# Binder against a thioredoxin family protein (Chitinophagia)

Target sequence, possibly one domain of the full protein: MNKKMKRTFLAACSLVFLLLSFTNDNLRESPAYVTDFSLKGIDHRLFTTKNNLAKGYIVVFTCNHCPFAKLYTKRLNDLNRTYTKQGVPLLAINSMDSVLYEEETFALMQQKARKEGYQFAYLQDASQSVAKLFGANHTPQAFVIWKVNNQWVIKYNGAIDDNGQHPEKAVPYIAQAVNQLLAGKQVVFPKSASFGCRIILRK

Starting binder sequence: EEESPEERERRMREIFEEAREDFRAISADFERQLRRAYRNGGSGKDYRDLMEQYIQMFQHQMLDFFIRLRLVLR

Backbone model:
Amino acid sequence: MNKKMKRTFLAACSLVFLLLSFTNDNLRESPAYVTDFSLKGIDHRLFTTKNNLAKGYIVVFTCNHCPFAKLYTKRLNDLNRTYTKQGVPLLAINSMDSVLYEEETFALMQQKARKEGYQFAYLQDASQSVAKLFGANHTPQAFVIWKVNNQWVIKYNGAIDDNGQHPEKAVPYIAQAVNQLLAGKQVVFPKSASFGCRIILRK
Amino acid sequence: EEESPEERERRMREIFEEAREDFRAISADFERQLRRAYRNGGSGKDYRDLMEQYIQMFQHQMLDFFIRLRLVLR
């Protein structure tokens, strides 16, 4: 076998190994950490995590049309109000394809935020690159990211809480995680089952 | 540019698998919430509110599934 055939054979074996690894992860799992990202907010300003002094972020994938997501506006306002003061602001990210769902245009994001009184950043992930970065699959899906050695480490991934109808009876997964992190402790429940309206990725 | 029959079949299998996962997840949460309401002495209103919410969720998932299926079959 000549030098060119050996390299082609090795490249083919590496590709097969990579493909087998990818197919073994049929449901997208979130990575251990995420890189910096920047998204346009409904205020027309660019939000970025780069060079940000926040201790962490509550990141909630949501949208305008999802019946599950509509239950949480007050709770998201409360979370942002409580934790922004402690250096952990809330970011709501809309990664829905506005060509597929006409309700998910930037203008309608602005309208929904005004109508429902959003007190947090509402960001458009028009390219869906941030949904891919987090491994987000549906709305609502919540993450808590924490700054550790200049990286955004995912410390929680799952539901906002476990009771859409009755927040007073819910296990408050996000608040528990953030309180534990602020106290310098490990997150006791770093993952929970979440479900909702699937984020359909463009090809 | 043109999708092979094998690629179309793969995309269809994916859509059905994802739909089953989504319906199963919503069904499991609905059952959990019904059991919680029962354990807590829930009223008829509590059960009606749960049913109305999860009907909306199932309707949404059904429409999503058919939208995606229609796009593959074009």

No laboratory measurements stand behind this page; the structures and the effects on binding are all computed predictions.

## Helix 1 facing target R198

Against the running best, which at this point is the starting sequence, D22Q is predicted to leave the binder much poorer. The parent sequence is kept. In the parent, binder D22 sits on helix 1 and forms a salt bridge with target R198. With Q22 the model no longer settles on a reliable placement, so there are no new contacts to read. A likely reason is charge: glutamine is polar but neutral, and cannot pair with an arginine as an acid does.

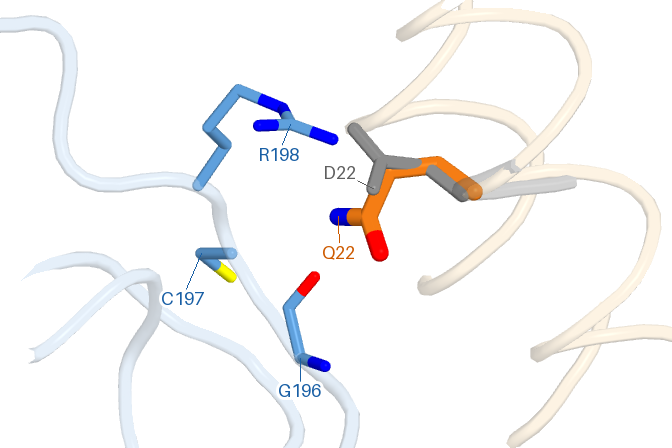
D22Q on the binder, old side chain gray and new one orange, with target residues G196, C197 and R198 in blue. Only one of the repeated predictions is pictured each time, with dashes for its possible hydrogen bonds; only those that persist from model to model count as bonds in the text.

Consider E18N, also on helix 1, which tends to worsen predicted binding, so the parent sequence stays. Binder E18 packs against target R198, forms a salt bridge with it, and makes a hydrogen bond to it through its own backbone. N18 still packs on R198 and gains a hydrogen bond to target N26, but the salt bridge and the backbone bond are gone. The whole pose shifts too: binder R24 now bonds to target T23 and binder S27 meets target F17, while binder M57 leaves target P67. The loss of negative charge beside an arginine probably costs more than these new contacts return.

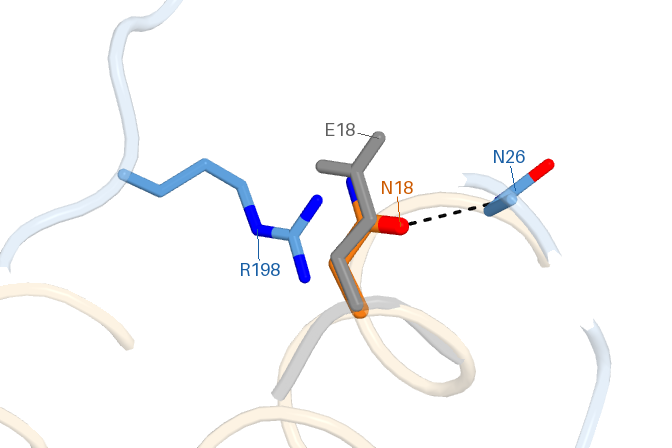
E18N on the binder, with target residues N26 and R198.

The variant carrying E18A and D64S together engages the target far less strongly than the running best does, according to the predictions. It is not carried forward. The parent's E18 holds target R198 as described above; D64, on helix 2, hydrogen-bonds to target Y101 and packs on it. Neither A18 nor S64 can be placed with confidence. Both replacements remove an acid and shorten the side chain, which may be why the interface suffers, but the pair cannot show how much each one contributes.

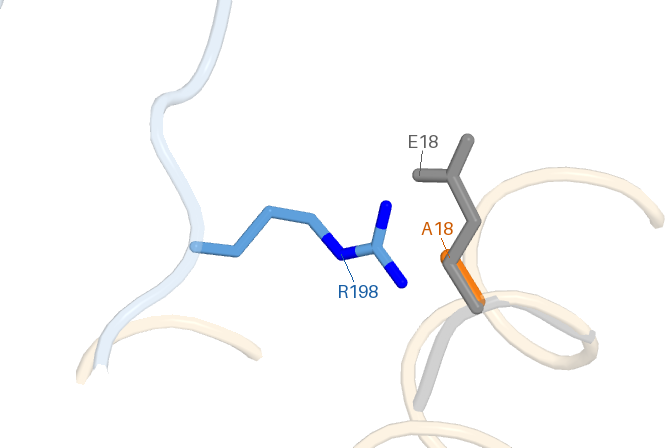
E18A on the binder, with target residue R198.

## From the D162 loop to the P67 and G196 surface

Under the Q33V variant, interaction with the target is predicted to be disfavoured, and the parent sequence remains in place. Binder Q33, on helix 1, uses its side chain to hydrogen-bond to the backbone of target D162. V33 has no lasting contact with the target. Elsewhere binder L71 picks up packing on target L100, which does not appear to compensate. Valine's side chain is nonpolar and cannot hydrogen-bond, so the loss of that link is the simplest explanation.

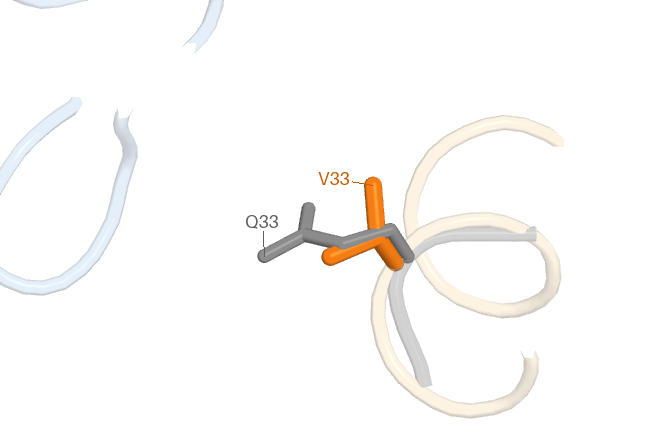
Q33V on the binder, with no target residue close enough to be drawn.

In silico, H60D should lower affinity for the target by a large margin; the parent sequence is unchanged. Binder H60 lies on helix 2 and packs against target H65, P67 and C197. Once it becomes D60, the model finds no placement it can trust. Aspartate is smaller than histidine and carries a negative charge, so it is probably a poor filler for a spot that works by packing.

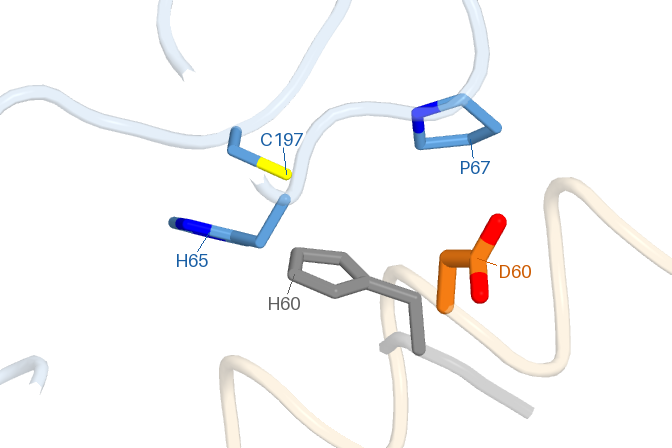
H60D on the binder, with target residues H65, P67 and C197.

If Q61N is made, binding to the target is likely to be comparable, going by the prediction. The parent sequence carries on. Binder Q61, on helix 2, hydrogen-bonds through its side chain to the backbone of target G196. The shorter N61 makes no stable contact, presumably because it does not reach. Binder Q53 gains packing on target F68, while binder I67 loses target L100. These small exchanges may cancel out, and this particular hydrogen bond seems dispensable.

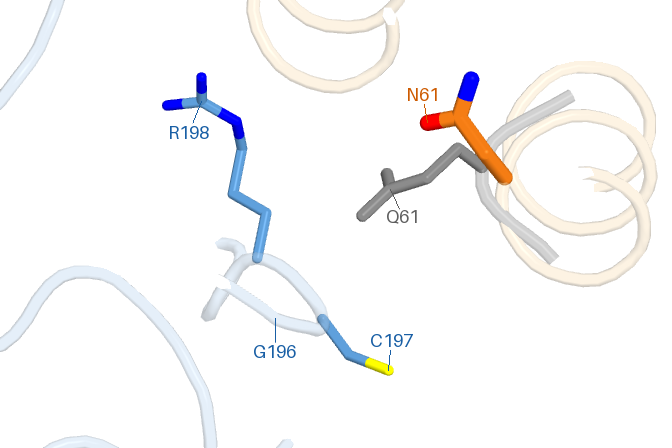
Q61N on the binder, with target residues G196, C197 and R198.

## Helix 2 along target Q165, P67 and Y101

Against the running best, D22M with Q53V is predicted to leave a much poorer binder, so the pair is dropped. D22 is the helix 1 acid that pairs with target R198. Q53, on helix 2, hydrogen-bonds to target Q165 and packs on it. Neither M22 nor V53 can be placed reliably. Methionine, like the glutamine tried earlier at position 22, has no charge to offer R198, which fits the similar large fall. What Q53V does by itself remains unknown.

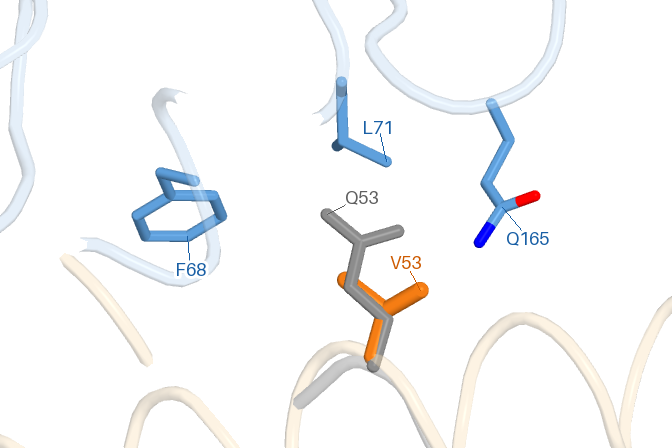
Q53V on the binder, with target residues F68, L71 and Q165.

Consider D49W together with Q56W, both on helix 2, which tends to worsen predicted binding severely. The parent sequence holds. D49 only grazes target Q165, whereas W49 packs on it. Q56 packs on target P67 and hydrogen-bonds to target K70; W56 merely brushes P67. Binder E14 gains a salt bridge with target K203, but binder E18 loses its own with target R198. Two bulky tryptophans may be hard to fit without disturbing better contacts, though the pair does not reveal which one does the harm.

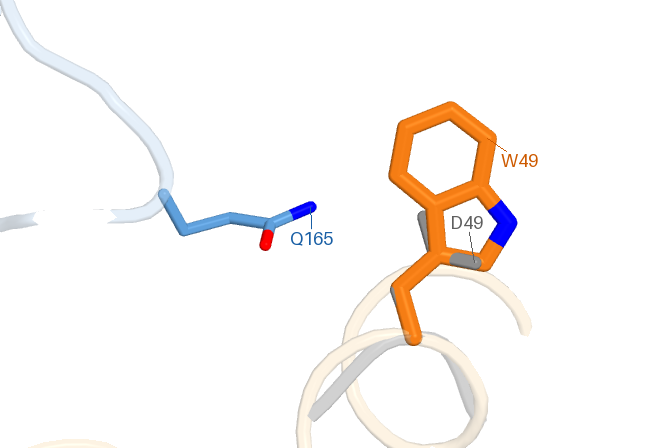
D49W on the binder, with target residue Q165.

The variant with D49N and D64L is predicted to engage the target far less strongly than the running best does, and the parent sequence stays. N49 grazes target Q165 just as D49 did. L64 still packs on target Y101 but gives up the hydrogen bond to it, since leucine's side chain is nonpolar. Binder S27 gains target F17, while binder M57 loses P67 and binder I67 loses L100. The changed contact at 64 makes it the likelier culprit, but neither replacement is tested alone.

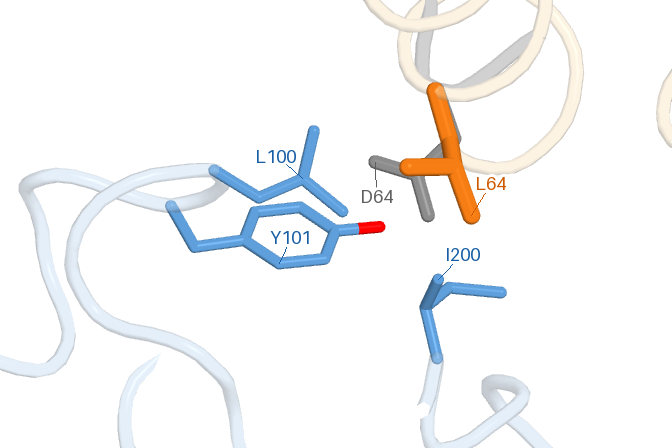
D64L on the binder, with target residues L100, Y101 and I200.

## Charged positions at target R198 and D162

Under the E18D variant, interaction with the target is predicted to be essentially unaffected. The replacement is not adopted. The pose shifts, and the backbone hydrogen bond from position 18 to target R198 disappears, yet D18 keeps both the packing and the salt bridge with R198. Aspartate carries the same negative charge as glutamate on a shorter side chain, which probably explains why it is tolerated where asparagine was not.

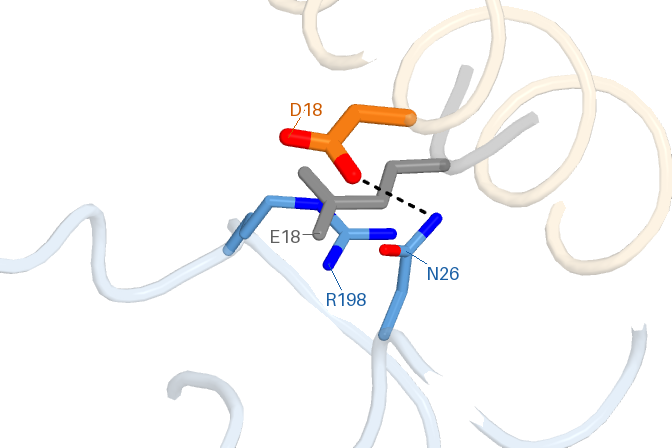
E18D on the binder, with target residues N26 and R198.

In silico, R36K combined with Q61N should not alter affinity for the target to any real degree, and the parent sequence remains. Binder R36, on helix 1, forms a salt bridge with target D162, hydrogen-bonds to its backbone and packs on target N163. K36 keeps both links to D162 and loses only the packing. N61 again lacks a stable contact. Binder E14 gains a salt bridge with target K203, D46 a hydrogen bond to target H166, and Q53 packing on target F68. Q61N alone was also neutral, so lysine looks like an acceptable substitute, presumably because it is positively charged too.

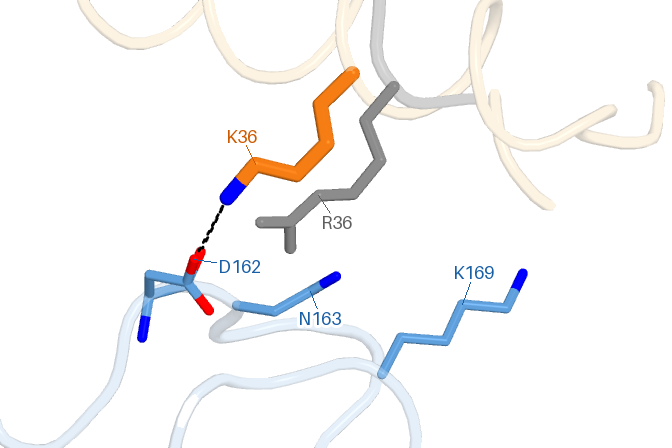
R36K on the binder, with target residues D162, N163 and K169.

## The aromatic surface at target F195 and F68

If D29Y is made, binding to the target is likely to be better, by the prediction. This variant becomes the new parent sequence. Binder D29, on helix 1, packs on target F195. Y29 packs on both F195 and target F68, and its side chain hydrogen-bonds to the backbone of target G164. The pose shifts: binder F30 now packs on F195, R36 bonds to the backbone of target K169, and Q53 bonds to the backbone of target P67. Binder I67 loses target L100. A large aromatic ring likely suits two phenylalanines better than a small charged group does.

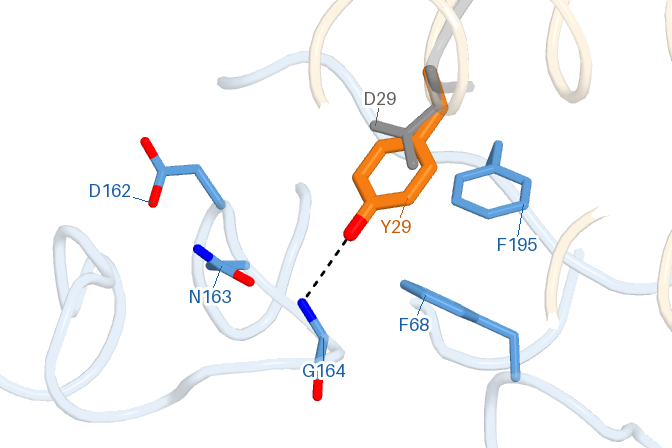
D29Y on the binder, with target residues F68, D162, N163, G164 and F195.

Against the running best, now carrying Y29, the pair I26T and Q53M is predicted to leave a better binder. Both replacements enter the parent sequence. On helix 1, T26 keeps the packing on target F195 that I26 had. On helix 2, M53 trades the hydrogen bond to the backbone of target P67 for packing on P67, F68 and L71. The pose shifts again, and binder E21 loses its salt bridge with target R198. Methionine's nonpolar side chain plausibly suits this greasy patch, but the gain belongs to the pair and is not proven for either alone.

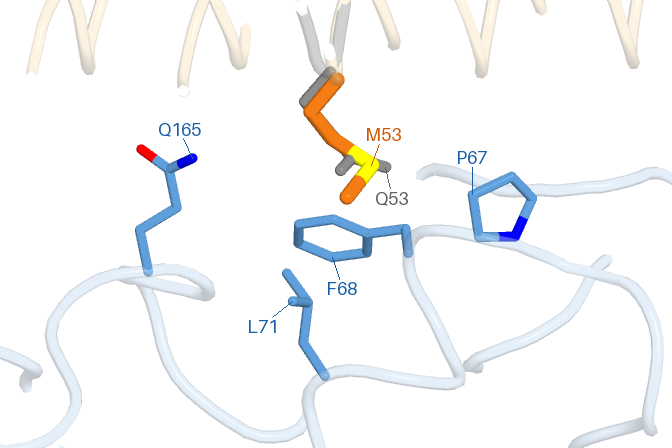
Q53M on the binder, with target residues P67, F68, L71 and Q165.

## Helix 1 and helix 2 in the updated parent

Consider E18N once more, now in the updated parent, which tends to leave predicted binding alone. It is not taken up. N18 still packs on target R198 but lacks the salt bridge that E18 makes. The same replacement was predicted to be harmful in the starting sequence. One possible reason is that binder D22 still supplies a negative charge to R198 and the updated interface leans less on position 18, but the contacts do not settle the matter.

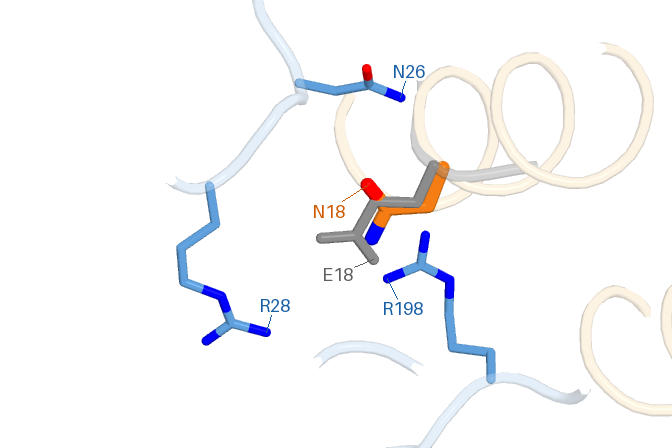
E18N on the updated binder, with target residues N26, R28 and R198.

The variant with F30L and I67A is predicted to engage the target less strongly than the running best does, so the parent sequence stays. Binder F30, on helix 1, packs on target F195; L30 has no lasting contact. Binder I67, on helix 2, only skims target L100 and Y101, and A67 loses even that. Binder Q61 also drops its bond to the backbone of target G196, though E18 and E21 both gain links to target R198. Less nonpolar bulk is a plausible cause, with the two replacements left unseparated.

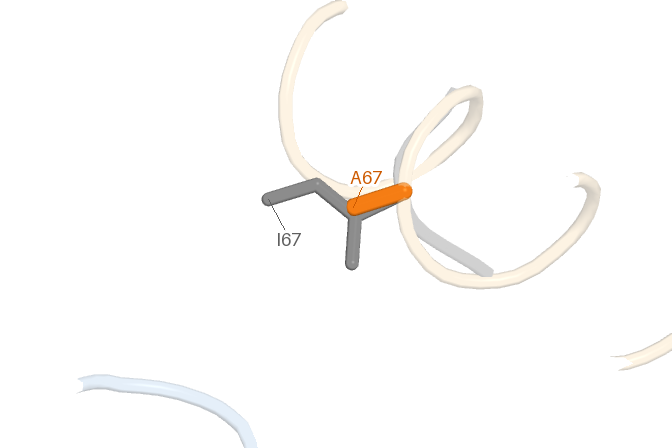
I67A on the binder, with no target residue close enough to be drawn.

## The outer contacts of helix 1

Under the E17W variant, interaction with the target is predicted to be about the same, and the parent sequence does not change. Binder E17 makes no stable contact. W17 packs on target N24, D25, N26 and L27, and its side chain hydrogen-bonds to the backbone of N24. The contacts alone do not explain why so much new surface brings no predicted benefit.

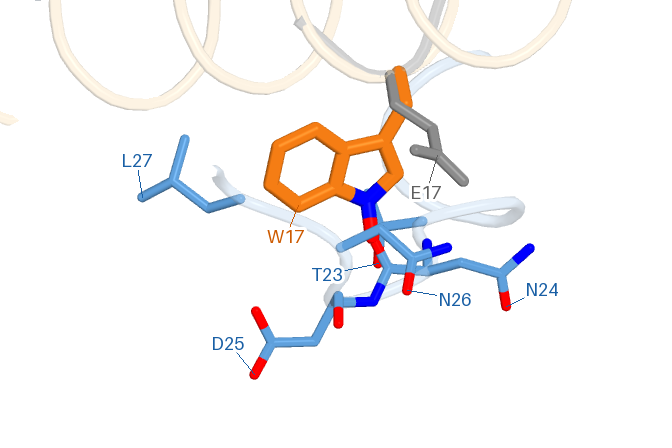
E17W on the binder, with target residues T23, N24, D25, N26 and L27.

In silico, R11T should not alter affinity for the target noticeably; R11 is retained. Binder R11 sits near target K203, and both are positively charged. T11 is neutral and just touches K203. Removing this like-charge pairing seems to matter little, perhaps because it was a weak influence from the start.

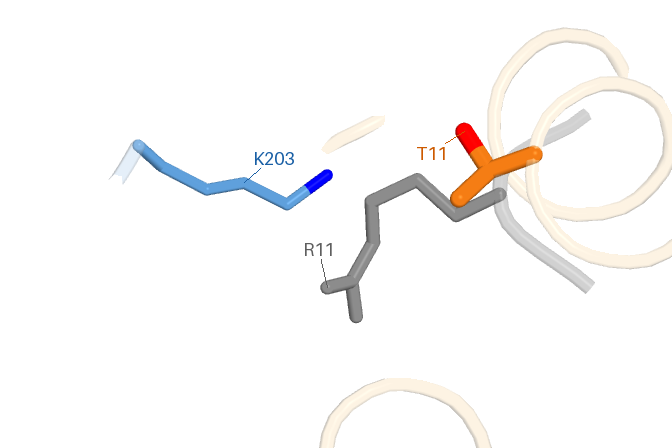
R11T on the binder, with target residue K203.

## The resulting binder

The overall best design carries D29Y, I26T and Q53M, and is predicted to bind far better than the starting sequence: EEESPEERERRMREIFEEAREDFRATSAYFERQLRRAYRNGGSGKDYRDLMEMYIQMFQHQMLDFFIRLRLVLR

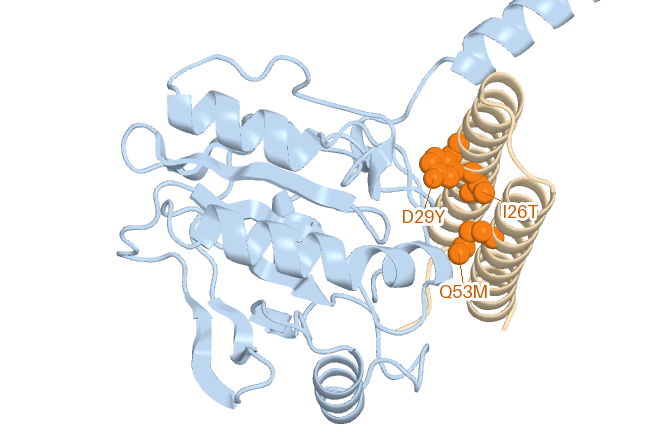
The whole final complex, target pale blue and binder pale orange, with the side chains that differ from the start shown as orange spheres.

## What this target wants from a binder

The predictions favor an acid at position 22 to meet target R198: neutral glutamine there is costly, and methionine does badly too, though it was tried only as part of a pair. Position 18 also suits an acid, either glutamate or aspartate, although asparagine becomes tolerable in the updated parent.

Facing target F195 and F68, they favor a tyrosine at 29, and probably phenylalanine at 30. Methionine at 53 looks well matched to P67, F68 and L71, with the caution that it was tested only alongside I26T. Histidine at 60 is worth keeping for its packing; aspartate there is strongly disfavored.

Near target D162, position 33 calls for a side chain that can hydrogen-bond, and 36 for a positive charge. Aspartate at 64 and glutamine at 56 are the cautious choices, since their replacements appear only in pairs that are predicted to do worse.

Positions 11, 17 and 61 look permissive. The general warning is against removing charge opposite R198 or putting charge where the binder packs. Nor should a bigger side chain with more contacts be assumed to improve predicted binding.